The target is a DUF4304 domain-containing protein from Acetobacteraceae, or possibly one domain of it. Its site spans helices, strands and loops, mixing aromatic and charged side chains.

Target sequence: MGRTTELRRAVADAFVPVAEAAGFRPDHRRMPTTLTFRRSVGGQVQILEIQWEKYGRPRFVLDYGACPGGGFAIDGRVFPPEEVFAGWLPASGRLKPGRGLGPGAWFRQDRPLLQRLLGRGALRPATEVAAELVALFPEVLRALDDGVRGPHITPLQP

Starting design, an 85-residue helical minibinder: SFLDELEKIVEKYVKEAEKKGYNILSNLFEIKILVKKMKKKGKKISKKEFEKIKKLLEKIMEKARKGEGIEEAEEEIFELISLLR

Backbone model:
């Protein structure tokens, strides 16, 4: 299955219980390929989405958004909250560990070239990468609860 | 440009999915939104990437026309969306 299969499993194993403890329920129709979660809070349906890099590279981000309980209107069509994607929503954001542009700043299992040249191997343990997501996830909860963006969140809408 | 052609193809498939009531409509909308975002950012795709995305879209639509849904097309949808990141 490619390099991301191990990482997807590690992320699911580590993150699903954490998301569920926060009241999020997995969208089983979109697992195991795409981890998406929803919870109903204060008249909203809040959405979490794990988004993977192209070409099977073992890198991902966590996107979030909040959808009105009645759905979201786009191009003259109203979609129910269970069909809405986080990136459509005005106050959506992306959690990633690095500040740089592009996927080099994402949660990633592949080591930067310099570390590989120093003999550290091509890949970090998948569980280490998944743990980074869990450690930073409280910033997403704060953003959803209070609108306060921590240092690892970039807006998805301009 | 290839993104311009892709946008036309996706819009055609969105209209078909809407008319026929395919349950992958919201996924096609996500793809439409991602293409628009790439164009707005001035991004480009190669001919090789365009052909791959086109084939994935065709496969998704073939499945939808047979009455298959999100579960059957999930890997094609996932791969396609990841190419538009």

All structures and changes in binding were predicted by computation, and none was checked experimentally. Every mutation was made in the binder, on the current lead.

## Variant 1

Given K37->I and R85->E, the binder was predicted to bind far worse, and the changes were dropped. K37 in helix 2 had hydrogen-bonded to the target's G87 backbone, which isoleucine's side chain cannot do. R85, in the terminal loop, had hydrogen-bonded to target Q51. Glutamate might have suited nearby target R94, but no reliable complex emerged.

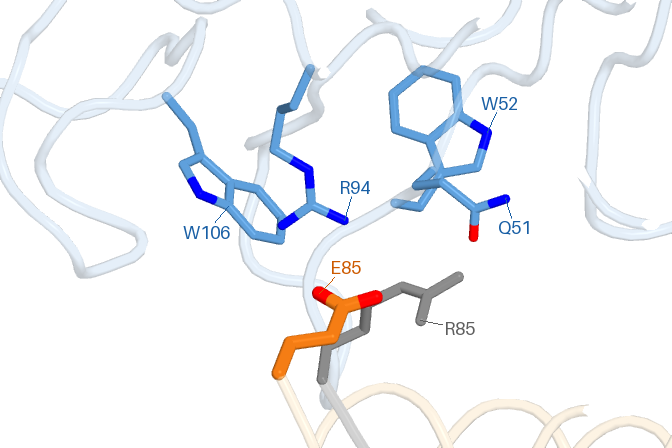
R85->E near target Q51, W52, R94 and W106, with the old side chain gray, the new one orange and target residues blue. The close-ups each come from a single predicted structure, whose polar contacts are dashed; the text goes by what most predictions agree on, which may be fewer bonds.

## Variant 2

S26->Y in helix 2 with E49->M in helix 3 greatly weakened predicted binding and was discarded. S26 had nestled against target F79 and E83, where tyrosine may be too bulky. Methionine could not replace E49's salt bridge to target K54 or its hydrogen bond to target Y55. The pose was too uncertain to test either explanation.

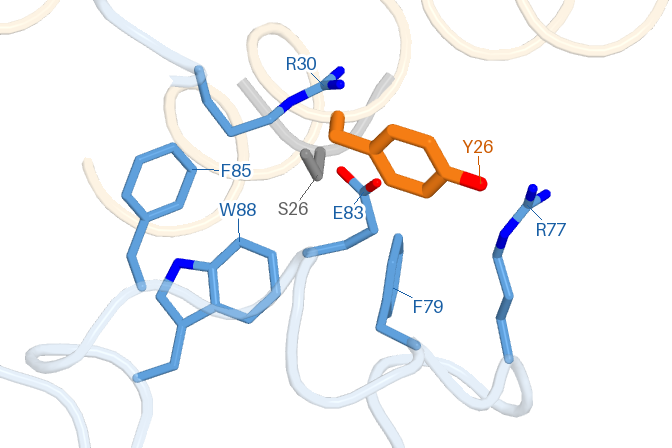
S26->Y with target F79, E83, F85 and W88.

## Variant 3

With E30->Y and S82->R, the modelled interaction was badly undermined, so the lead stayed. Tyrosine lay against target M31, F85 and W88 but lost E30's hydrogen bond to W88. Arginine, in helix 4, still touched target K54, a like-charged neighbour. The binder shifted, and its E49 lost the polar links to target K54 and Y55.

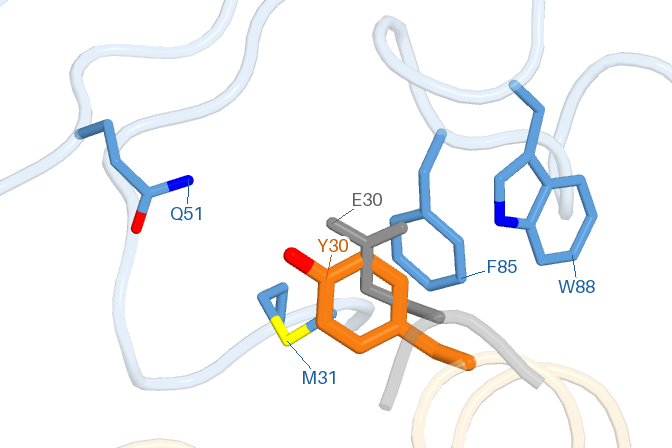
E30->Y with target M31, F85 and W88.

## Variant 4

After I33->F and E74->Q, predicted affinity increased, and this variant became the current lead. In helix 2, F33 touched target G87 and W88 rather than I74 and W88, plausibly suiting a surface of glycine and tryptophan. In helix 4, Q74 met target P32 and T33 rather than R30 and T33. Binder N23 and N27 also gained hydrogen bonds to target R30. Neither mutation was tested alone.

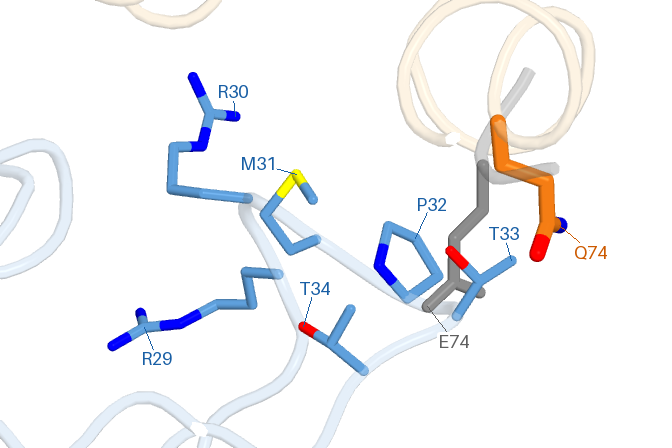
E74->Q with target R30, P32 and T33.

## Variant 5

The computed affinity of the E30->R, K40->M variant came out far behind the current lead, which was retained. E30 had hydrogen-bonded to target W88, whereas K40, also in helix 2, only grazed target P158. Arginine cannot accept a bond from the tryptophan NH, making it the likelier culprit, although no dependable pose was found.

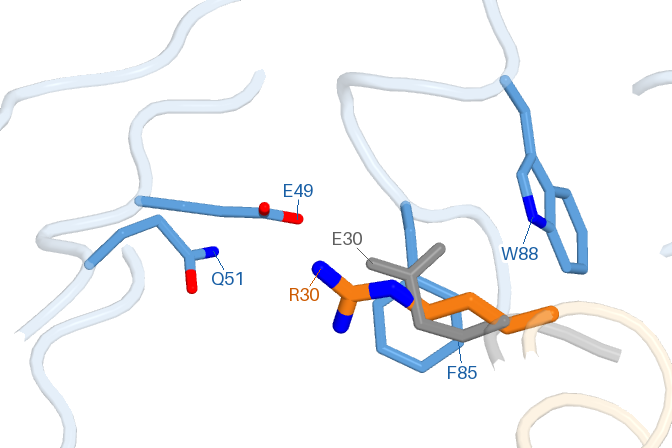
E30->R with target F85 and W88.

## Variant 6

Given F33->T and E71->W, the binder was expected to bind much worse, and neither was kept. Small, polar threonine would cover less of target G87 and W88 than F33 had. E71 in helix 4 had no stable contact, so tryptophan added bulk of uncertain use. The model could not place this binder with confidence.

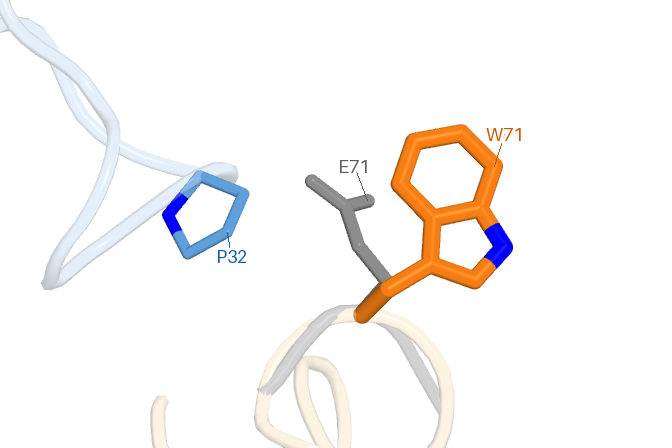
E71->W near target P32, with the variant overlaid on the earlier design's pose.

## Variant 7

E18->Q in helix 1 with K52->E in helix 3 weakened predicted binding and was set aside. Neutral glutamine gave up the salt bridge to target R77 and hardly reached it. E52 gained a hydrogen bond to target Y55, which lysine had only brushed. Binder N23 and N27 lost their bonds to target R30.

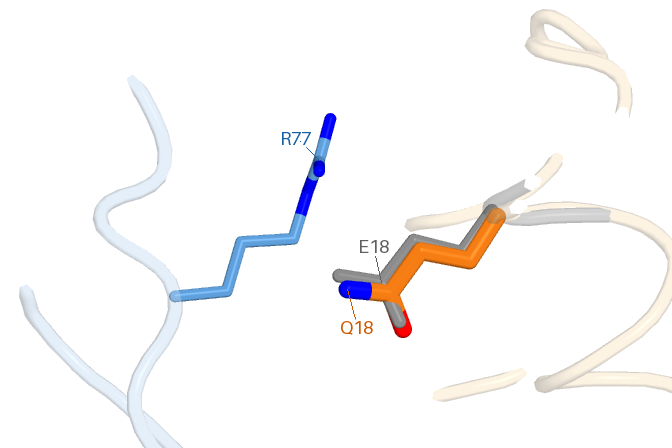
E18->Q with target R77.

## Variant 8

With K52->E and I77->V, the modelled interaction was essentially undisturbed, and the lead was unchanged. E52 again bonded to target Y55, while the shorter valine in helix 4 lost contact with target M31. The same bonds to target R30 disappeared, suggesting that the previous variant had suffered mainly from losing E18's charge.

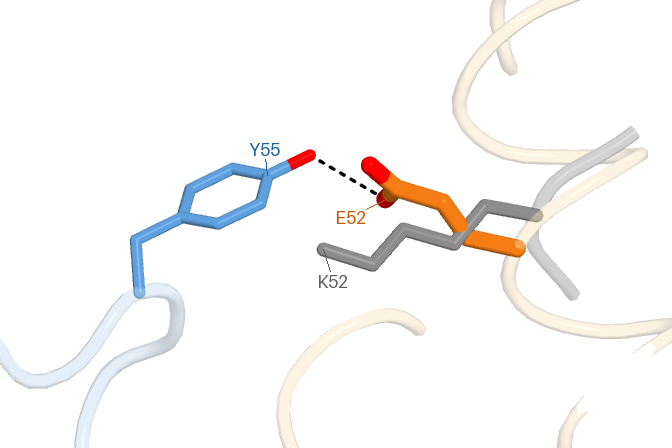
K52->E with target Y55.

## Variant 9

After E30->N and I81->V, predicted affinity rose, giving a new lead. Asparagine kept the hydrogen bond to target W88 and packed against both F85 and W88; a compact, neutral acceptor may suit these rings. Valine in helix 4 left target M31 and just reached Q51. Binder S26 traded a hydrogen bond to target R30 for bonds to E83. The two mutations' shares remained unresolved.

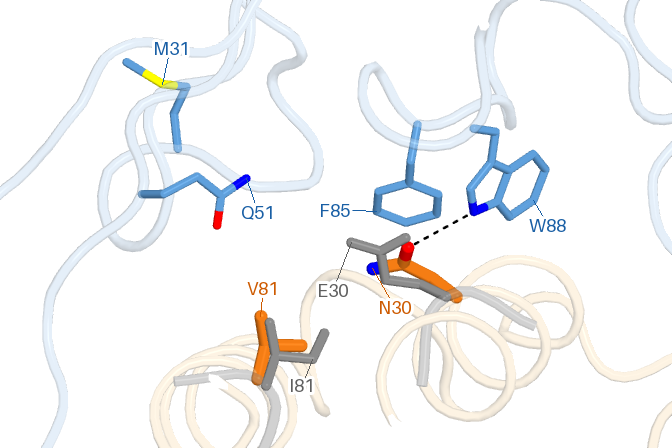
E30->N and I81->V with target M31, Q51, F85 and W88.

## Variant 10

The L25->E, E49->Y variant fell far behind the current lead in computed affinity and was dropped. In helix 2, E25 formed a salt bridge with target R77 but gave up leucine's packing on F79. Y49 hydrogen-bonded to target K54, losing the salt bridge there and the contacts with Y55. The new links apparently could not replace the old.

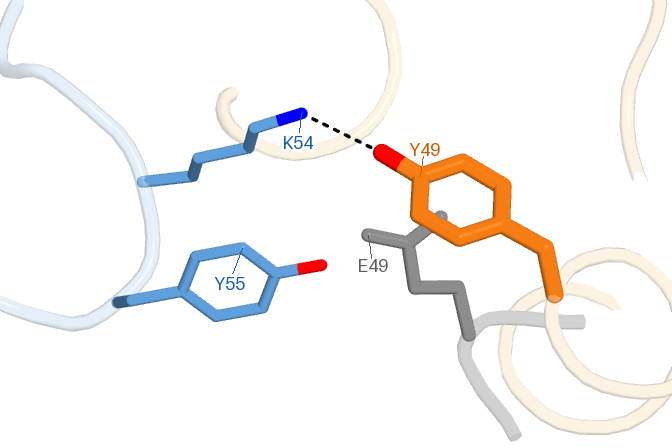
E49->Y with target K54 and Y55.

## Variant 11

Given K36->N and S82->I, the binder was predicted to bind far worse, so the lead stood. The shorter, neutral N36 in helix 2 lost the salt bridge to target D75. Isoleucine touched target K54 as serine had, adding bulk without a new partner. Binder S26 also lost its bond to the target's E83 backbone.

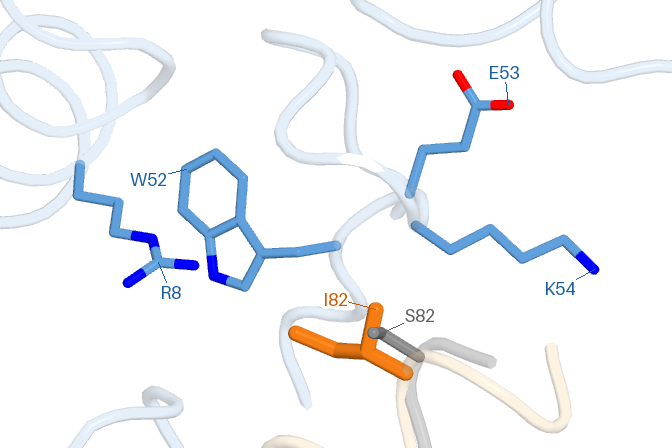
S82->I with target W52, E53 and K54.

## Variant 12

N27->D with F29->V, both in helix 2, strengthened predicted binding, and both were carried forward. N27 had only skimmed target R30 and F85; aspartate formed a salt bridge with R30, a plausible source of the gain. Valine kept contact with target D75, F79 and W88 while releasing I74 and R77. Binder K36 lost its bridge to target D75, so that link appeared dispensable here.

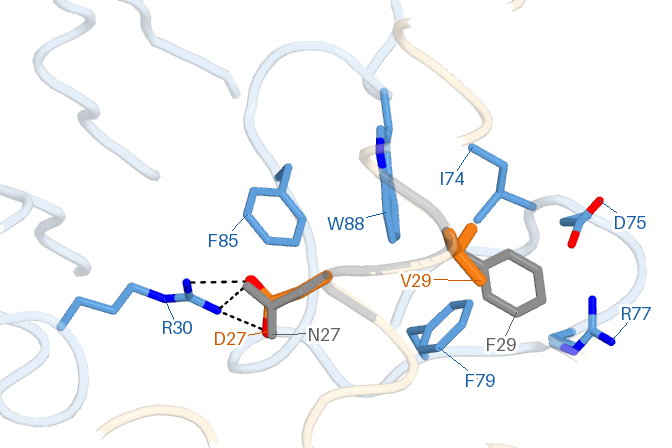
F29->V and N27->D with target R30, D75, F79 and W88.

## Variant 13

With K37->L and L83->F, the modelled interaction held about steady, and neither was adopted. Leucine lost K37's hydrogen bond, which by now went to the target's L156 backbone. Phenylalanine in helix 4 lay against target K54 and Y55 just as L83 had, so the ring found no additional partner.

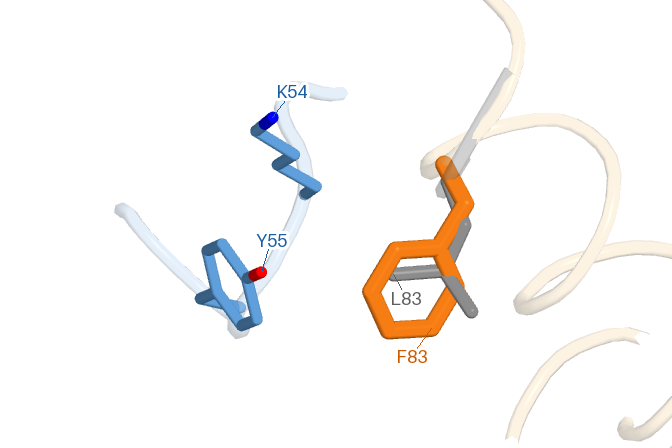
L83->F with target K54 and Y55.

## Variant 14

After S26->D and I70->V, predicted affinity dropped steeply, and both were discarded. S26 had hydrogen-bonded to the backbone and side chain of target E83, which would probably repel aspartate. Valine shortened a helix 4 residue that had rested on target R29 and R30. No trustworthy pose was available to confirm either effect.

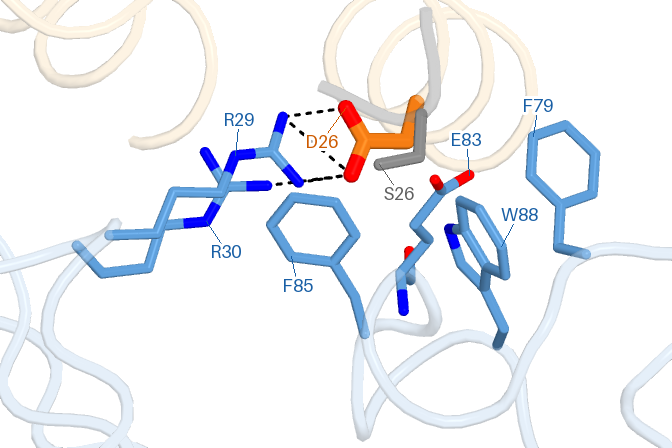
S26->D with target F79, E83 and F85.

## Variant 15

The computed affinity of the L25->R, D27->N variant came out behind the current lead and it was not pursued. Arginine kept contact with target F79, adding a salt bridge to E83 and a hydrogen bond to the V78 backbone. However, N27 lost the bridge to target R30, and binder S26 lost both bonds to target E83. These losses seemingly outweighed the gains.

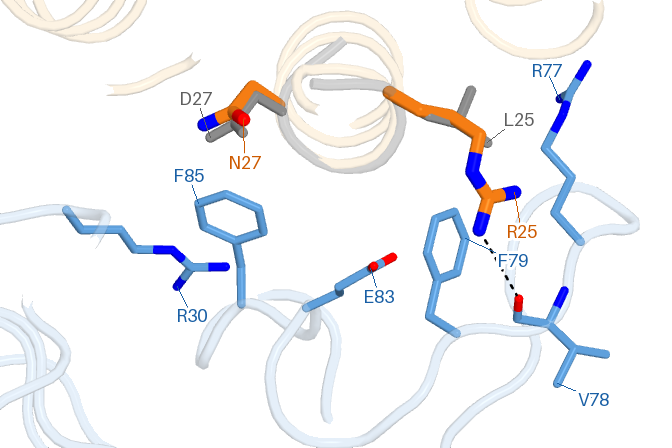
L25->R and D27->N with target R30, V78, F79 and E83.

## Variant 16

Given E71->L and R85->L, the binder was expected to bind about the same, and the lead was retained. L71 packed against target R29, which glutamate had scarcely touched. L85 still met target Q51 but lost the hydrogen bonds to Q51 and W52 and the contact with W106. The changes may have offset each other, or both mattered little.

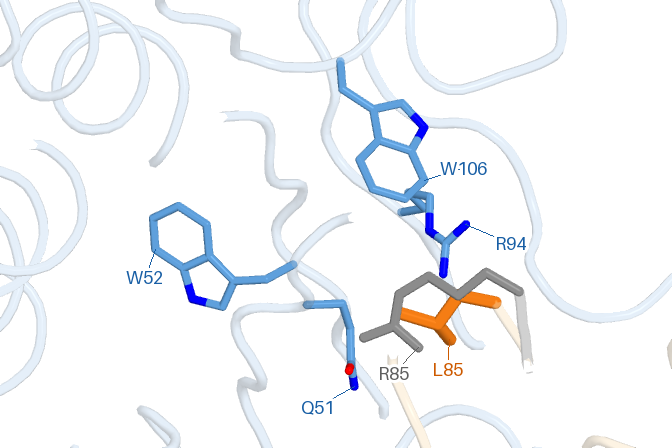
R85->L with target Q51, W52 and W106.

## The final design

The best design was variant 12, carrying N27->D, F29->V, E30->N, I33->F, E74->Q and I81->V. It was predicted to bind far better than the start, with a confidently modelled interface.

Final sequence: SFLDELEKIVEKYVKEAEKKGYNILSDLVNIKFLVKKMKKKGKKISKKEFEKIKKLLEKIMEKARKGEGIEEAQEEIFELVSLLR

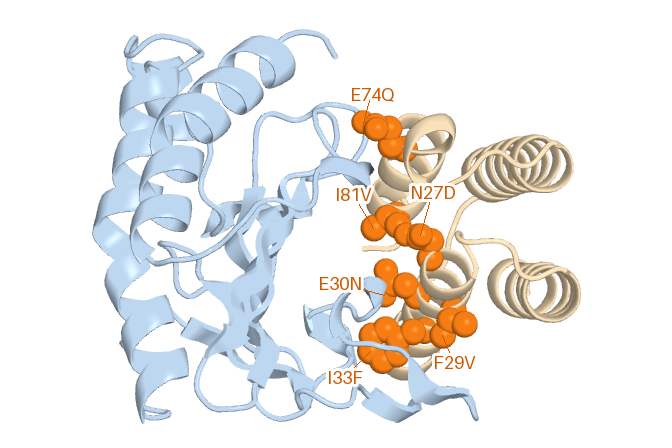
The final complex, with the target pale blue, the binder pale orange and side chains that differ from the start as orange spheres.

## What the target wants

The predictions favored an interface carried by binder helices 2 and 4, though paired mutations leave each preference an inference. Helix 2 covered the target's aromatic patch of F79, F85 and W88 with hydrophobic L25, V29 and F33, a small hydroxyl at 26 for target E83, and a compact acceptor at 30 for target W88. In helix 4, Q74 hydrogen-bonded along the target's R29 to T33 stretch, while F78, never varied, packed on target R8, T33 and W52.

Acids at binder positions 18, 27 and 49 were favored opposite target R77, R30 and K54, respectively. Binder positions 37, 52, 83 and 85 tolerated some substitutions. The predictions argued against bulk or negative charge at binder position 26, tyrosine or arginine at 30, threonine at 33, charge at 25, larger residues at 82, and removing any of those three acids.